# Mutating a minibinder against a bacterial antibiotic biosynthesis monooxygenase

The target was a bacterial antibiotic biosynthesis monooxygenase: MPRIKENEFFTVMVEFEVDPTYQQALIDGIADQVEQHFTHFTGFVSASFHASENGSRVVNYGQWLSKEAWESSSPATGFDIAKASIAEVIKRCGARTVEVDTFQVTQVIEKT

The starting minibinder was: SAEEIAEGVDLSSPEDLERFLAYLRENAGNRPKVVEVGRAMVARARKEIPKVKDPAQKERARDFLTDVLNLMI

Here is the predicted structure of the unmutated complex.
């Protein structure tokens, strides 16, 4: 099970804009490509897909072992093929990437 | 520097936009560079695109921004 813990994983967030009629198709398509290609990268930990309630946005919340692990992806590891497959899903769904950003988890507040 | 590379692009020049994208693609194996340079270009494009008056130029610049973001994934 993916976990959000302080100072454990490097976080990458990718946000997409999409017509609401294609929101689930976008999620399903990208998730399928992530499962096929990204789960084999050494530093990959997890990806979760967050659907906005109005249907127009999707956030992929990605966890990696470290910034260096995420940054070390290369053509030699099949990263270009994985990226091309995701780009085709985005295009097919009429979606647009609107943000790629990185974070550290510095605090987590949990209900006891 | 990443800021100098991004500042060197003429956002009104389709040739410059394609040259920048080619630069990122050629550096695909150096992901820290792609992310660093891409982030600088995105920051600049976000500030400048709203100021573009020609609709065709503005749309080309928005498509360019999307292409940069996709290369950073």
């Amino acid at each position: 099970m993916p976990r959000i813990k302080e100072n454990e994983f490097f976080t990458v967030m990718v946000e997409f804009e999409v017509d609401p009629t294609y929101q689930q198709a976008l999620i399903d398509g990208i998730a399928d490509q992530v499962e096929q290609h990204f789960t084999h990268f050494t530093g990959f930990v997890s990806a979760s897909f967050h659907a906005s309630e109005n249907g127009s946005r999707v956030v992929n919340y990605g966890q990696w072992l470290s910034k260096e692990a995420w940054e070390s992806s290369s053509p030699a590891t099949g990263f270009d093929i994985a990226k091309a497959s995701i780009a085709e899903v985005i295009k097919r769904c009429g979606a647009r990437t609107v943000e790629v950003d990185t974070f550290q988890v510095t605090q987590v507040i949990e209900k006891t | 520097s990443a800021e100098e590379i991004a500042e060197g692009v003429d956002l009104s020049s389709p040739e410059d936009l394609e040259r920048f994208l080619a630069y990122l693609r050629e550096n695909a194996g150096n992901r820290p560079k792609v992310v660093e340079v891409g982030r600088a270009m995105v920051a600049r494009a976000r500030k400048e695109i709203p100021k573009v008056k020609d609709p065709a130029q503005k749309e080309r610049a928005r498509d360019f921004l999307t292409d940069v973001l996709n290369l950073m994934i």

Every verdict on binding, like every structure, came from a prediction rather than a measurement.

## Arg31Met+Thr66Tyr

The first candidate, Arg31Met+Thr66Tyr, was a poorer predicted binder than the start, which remained the parent sequence. The binder's Arg31, on helix 3, had hydrogen-bonded to the backbone of target Trp70, and its Thr66, on helix 4, to target Arg96. The candidate could not be placed reliably on the target, and neither mutation could be blamed alone.

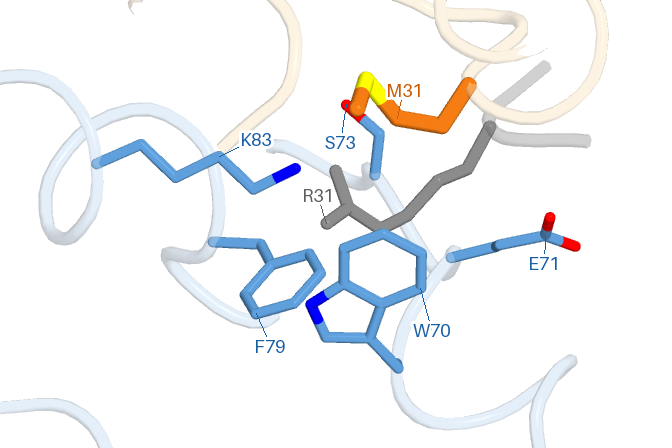
Arg31Met, with the old side chain gray, the new one orange, and target Trp70, Glu71, Phe79 and Lys83 blue. Each close-up shows one of several predicted models, with close polar atoms joined by dashes; a bond that most other predictions lack is treated as absent in the text.

## Leu69Trp+Ile73Gln

With Leu69Trp+Ile73Gln, the modelled interaction got much weaker. Leu69, on binder helix 4, had rested along the target strand from Thr97 to Val100, while the binder's terminal Ile73 touched target Val14. No trustworthy complex emerged. Tryptophan may have been too bulky, or glutamine too polar for a valine neighbour.

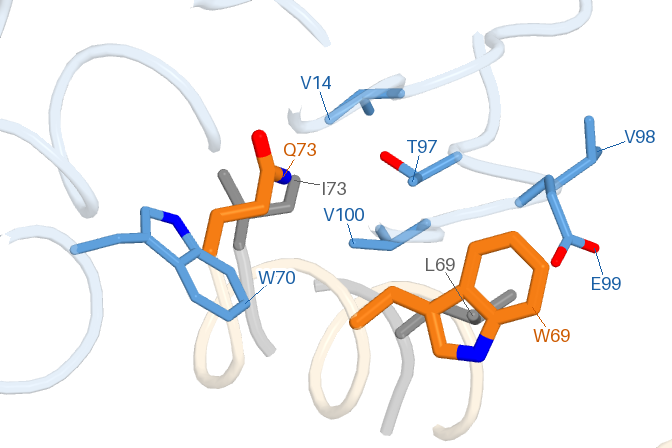
Leu69Trp+Ile73Gln, with target Val14, Trp70 and Thr97 through Val100.

## Leu69Val

Leu69Val made a poorer predicted binder. Valine still reached target Thr97 and Val100, but no longer Val98 or Glu99. Contacts shifted elsewhere too, with binder Pro32 leaving target Glu71. The shorter side chain probably covered too little of the strand, despite being hydrophobic.

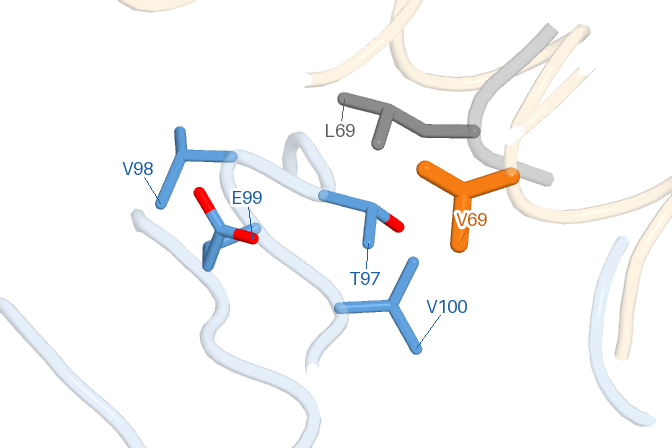
Leu69Val beside target Thr97, Val98, Glu99 and Val100.

## Arg31Ala+Ile73Thr

Arg31Ala+Ile73Thr weakened the modelled interaction sharply. In the parent sequence, Arg31 lay against target Trp70, Glu71 and Phe79, and Ile73 against target Val14. Shrinking both side chains plausibly removed useful surface, although the candidate's position on the target was too uncertain to confirm that.

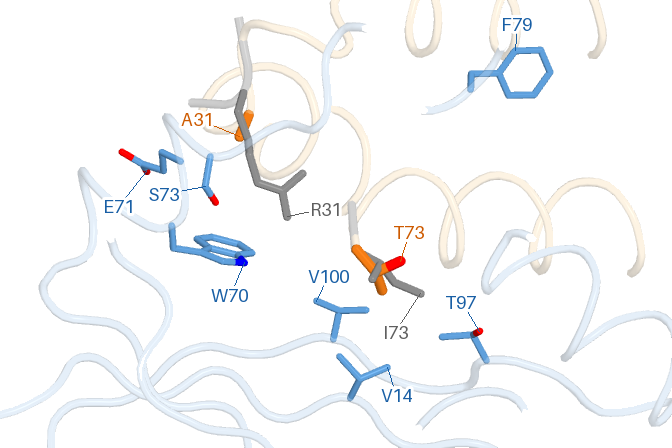
Arg31Ala+Ile73Thr, with target residues including Val14, Trp70, Glu71 and Phe79.

## Leu69Val+Leu71Lys

Next came Leu69Val+Leu71Lys, a poorer predicted binder with no dependable model of its complex. The backbone of binder Leu71 had hydrogen-bonded to target Lys83, so a lysine there might have brought like charges together. But valine at 69 had already hurt by itself, which left the lysine's share unclear.

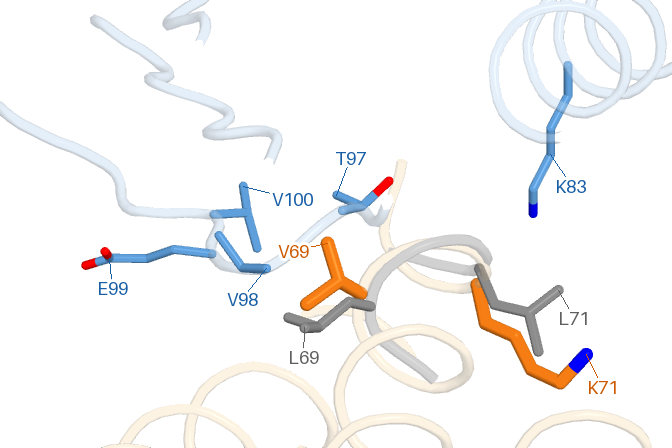
Leu69Val+Leu71Lys, with target Lys83 and Thr97 through Val100.

## Arg31Pro

The modelled interaction got weaker with Arg31Pro. Proline touched target Glu71 and Ser72, but gave up arginine's contacts with target Trp70 and Phe79, including the hydrogen bond. Its small ring probably could not reach across this aromatic patch, and it may also have constrained the binder's helix.

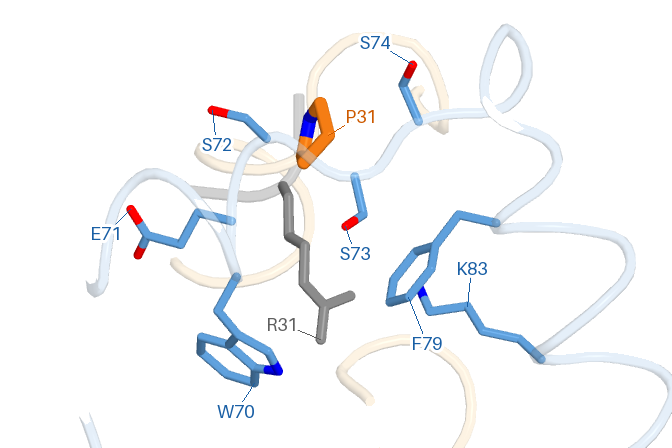
Arg31Pro, with target Trp70 through Ser74, Phe79 and Lys83.

## Thr66His

Thr66His left predicted binding about the same and was not carried forward. Like threonine, histidine leaned on target Arg96 and hydrogen-bonded to it. It added a bond to the backbone of target Thr97, while binder Arg62 lost its backbone bond to target Arg96. The gain and loss may have cancelled.

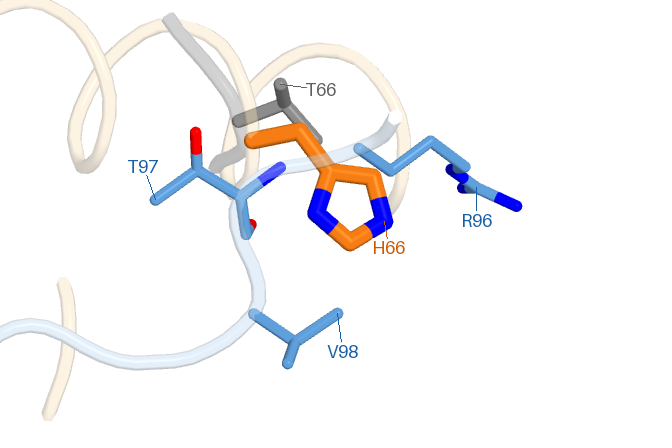
Thr66His beside target Arg96, Thr97 and Val98.

## Leu69Glu

Leu69Glu produced a far poorer predicted binder, for which no reliable arrangement was found. Leucine had covered a stretch containing target Val98, Glu99 and Val100. A carboxylate there would likely have paid to shed its water, and could have been repelled by that target glutamate.

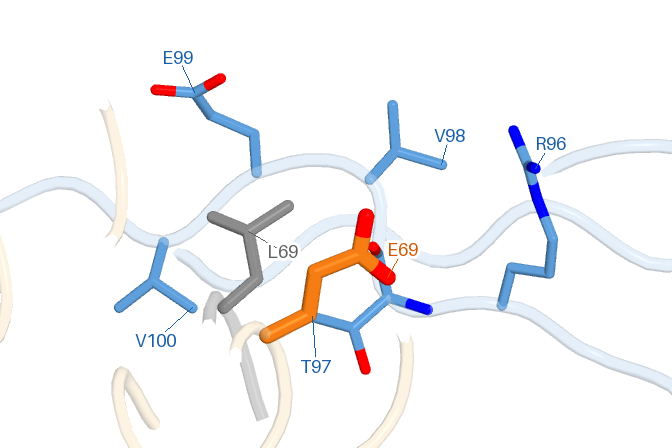
Leu69Glu, with target Arg96 through Val100.

## Thr66Leu

Under Thr66Leu, the modelled interaction became much weaker. Leucine's side chain could not replace threonine's hydrogen bond to target Arg96, and its own contacts remained unresolved. Since the larger histidine had been tolerated, lost polarity seemed a likelier cause than size alone.

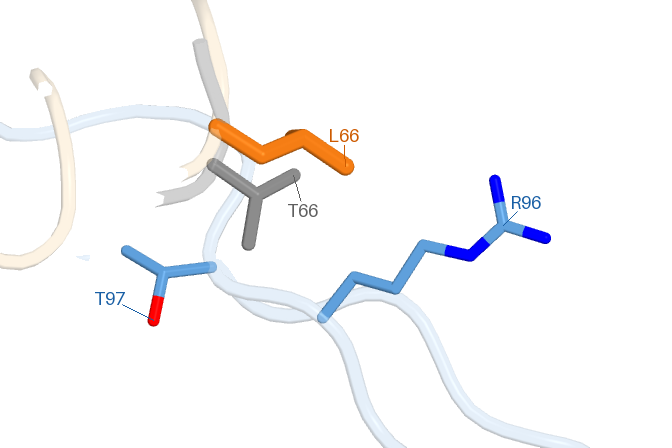
Thr66Leu next to target Arg96 and Thr97.

## Arg46Lys+Thr66Ser

Arg46Lys+Thr66Ser was a far better predicted binder and became the parent sequence. Lys46, on binder helix 3, kept the salt bridge to target Glu99, though in this model it lacked arginine's bond to the backbone of target Val98. Binder Ser66 stayed against target Arg96 but hydrogen-bonded to the backbone of target Thr97 instead. Elsewhere, binder Ala28 met target Pro75, and binder Arg62 traded its backbone bond to target Arg96 for close packing, despite their like charges. Smaller polar side chains may have let the helices settle better against the strand, but neither mutation was tested alone.

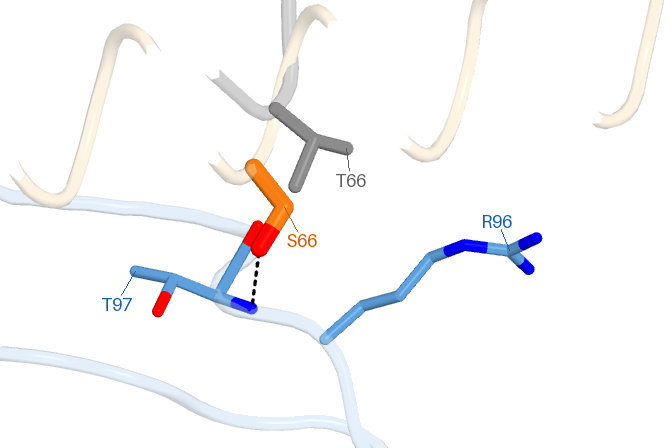
Thr66Ser next to target Arg96 and Thr97.

## Ala28Ile+Leu69Phe

Ala28Ile+Leu69Phe made little difference to the modelled interaction, so the parent sequence stood. In a binder loop, Ile28 touched target Asp80 where alanine had touched target Pro75. Phenylalanine covered the same target stretch as leucine, Thr97 to Val100, suggesting that it could do a similar job.

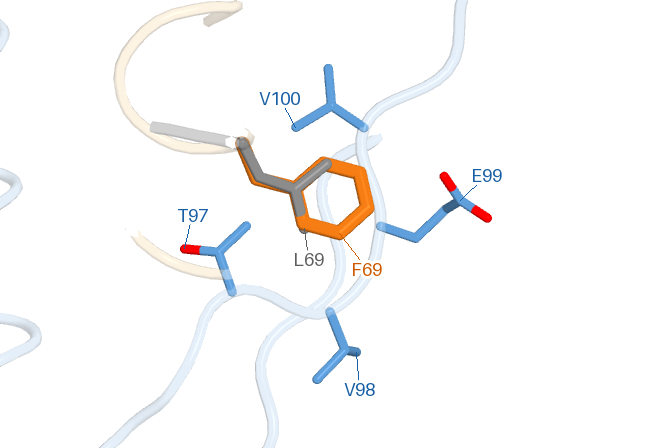
Leu69Phe, with target Thr97 through Val100.

## Arg31Trp+Asp63Trp

The candidate carrying Arg31Trp+Asp63Trp was a poorer predicted binder. Its Trp31 kept contact with target Trp70 and Glu71. On binder helix 4, Trp63 lay against target Ala95 and Arg96, but aspartate's salt bridge to that arginine was gone, and binder Ile73 left target Val100. Losing the charge pair was a plausible cost, though either tryptophan could have been responsible.

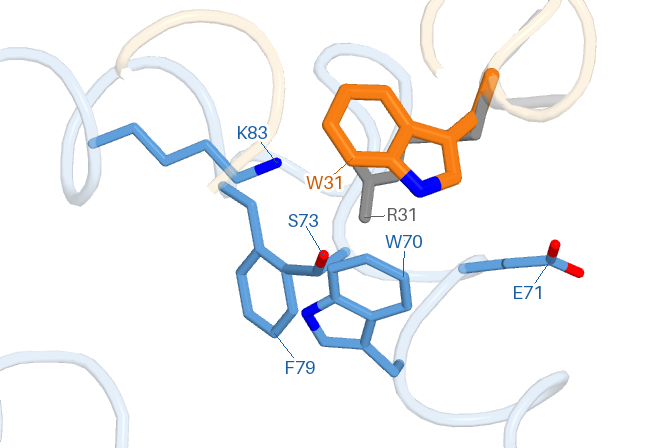
Arg31Trp, with target Trp70, Glu71, Ser73, Phe79 and Lys83.

## Arg31Phe

With Arg31Phe the modelled interaction got stronger, and this candidate became the parent sequence. Arginine had touched target Trp70 and Glu71 while holding its positive charge near target Lys83. Phenylalanine kept those contacts and also nestled against target Ser74 and Lys83. Binder Ile73 gained target Ile86, although binder Ala28 and Leu71 lost their contacts with target Pro75 and Lys83, respectively. A neutral ring probably relieved repulsion while filling the patch; proline had suggested that removing the charge was not enough.

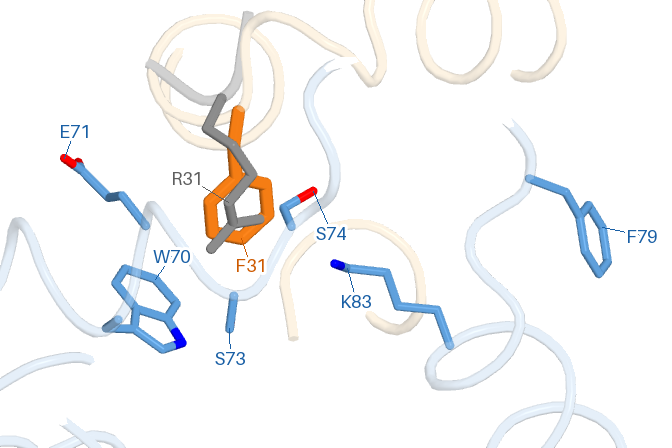
Arg31Phe, with target residues including Trp70, Glu71, Ser74 and Lys83.

## Asp67Tyr

Asp67Tyr was neither a better nor a poorer predicted binder, and it was set aside. Although position 67 sat on binder helix 4 beside Ser66, neither aspartate nor tyrosine engaged the target consistently, which probably explained the indifference.

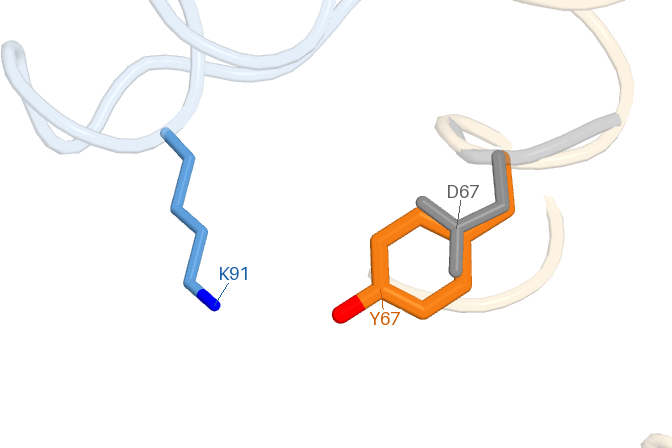
Asp67Tyr, with target Lys91.

## Phe31Arg+Lys51Glu

Phe31Arg+Lys51Glu weakened the modelled interaction. The restored arginine regained its bond to the backbone of target Trp70, but again put a positive charge near target Lys83, and binder Ile73 lost target Ile86. Binder position 51 made no lasting target contact with either side chain. That pointed to position 31, in agreement with the earlier single mutation, and phenylalanine stayed.

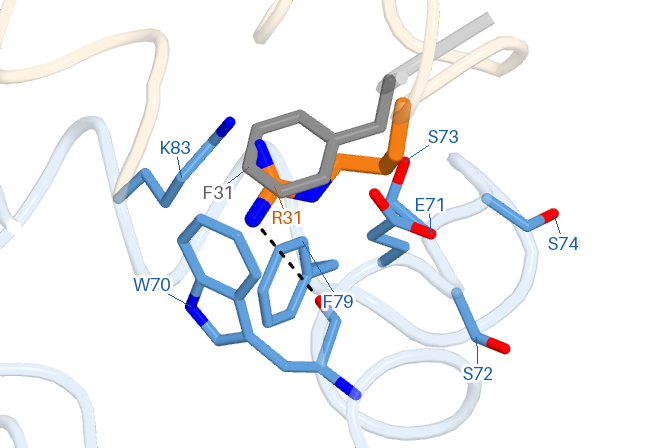
Phe31Arg, with target Trp70 through Ser74, Phe79 and Lys83.

## Lys47Arg

After Lys47Arg, predicted binding was essentially unchanged, and the mutation was not kept. The swap preserved a positive charge on binder helix 3, at a position where neither side chain held on to the target.

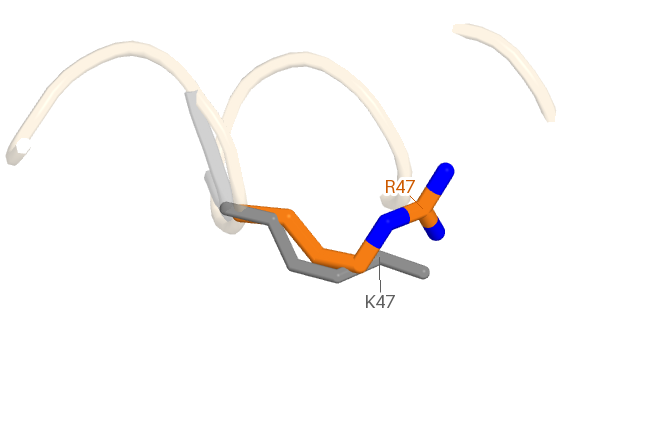
Lys47Arg, with no target residue near enough to be drawn.

## Arg31Phe+Arg46Lys+Thr66Ser

The best design overall carried Arg31Phe+Arg46Lys+Thr66Ser. It was a far better predicted binder than the start, and its interface was modelled with confidence.

Its sequence was: SAEEIAEGVDLSSPEDLERFLAYLRENAGNFPKVVEVGRAMVARAKKEIPKVKDPAQKERARDFLSDVLNLMI

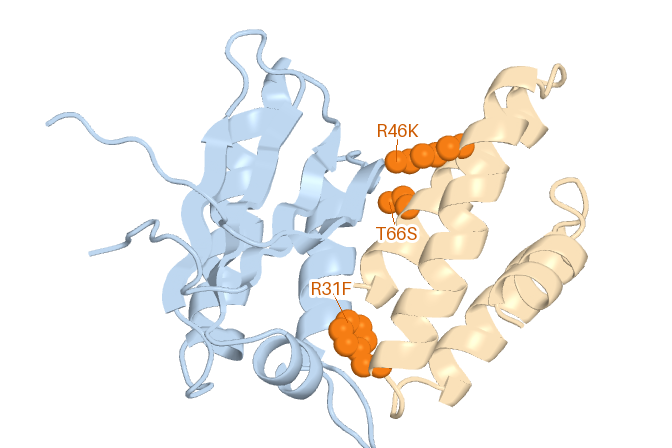
The whole final complex, with the target pale blue, the binder pale orange and the side chains of Arg31Phe+Arg46Lys+Thr66Ser as orange spheres.

## What this target wanted from a binder

The predictions favored well-fitted hydrophobic side chains at binder positions 31 and 69. At 31, facing target Trp70, Glu71 and Lys83, phenylalanine did better than arginine, and proline did worse. At 69, leucine covered the target strand from Thr97 to Val100, and phenylalanine appeared acceptable within a pair of mutations. Binder Ile73 added hydrophobic contact with target Val14, Ile86 and Val100; its polar replacements fared badly, though never in isolation.

Along the strand, the predictions favored polar partners. Binder position 66 suited a modestly sized hydrogen-bonding side chain, and did best as serine together with Lys46. In the final model, that lysine paired with target Glu99 and also reached the backbone of target Val98. Binder Glu59 and Asp63 formed salt bridges with target Arg96, binder Arg39 formed one with target Asp101, and binder Asn70 hydrogen-bonded to target Thr97, although of these only Asp63 was ever mutated.

The clearest things to avoid in the binder were a shortened or acidic side chain at 69, leucine at 66 and proline at 31. Tryptophan at 31, 63 or 69 and tyrosine at 66 deserved caution, on the weaker evidence of paired mutations. The swaps at 47 and 67, which had no steady partner on the target, offered no predicted gain.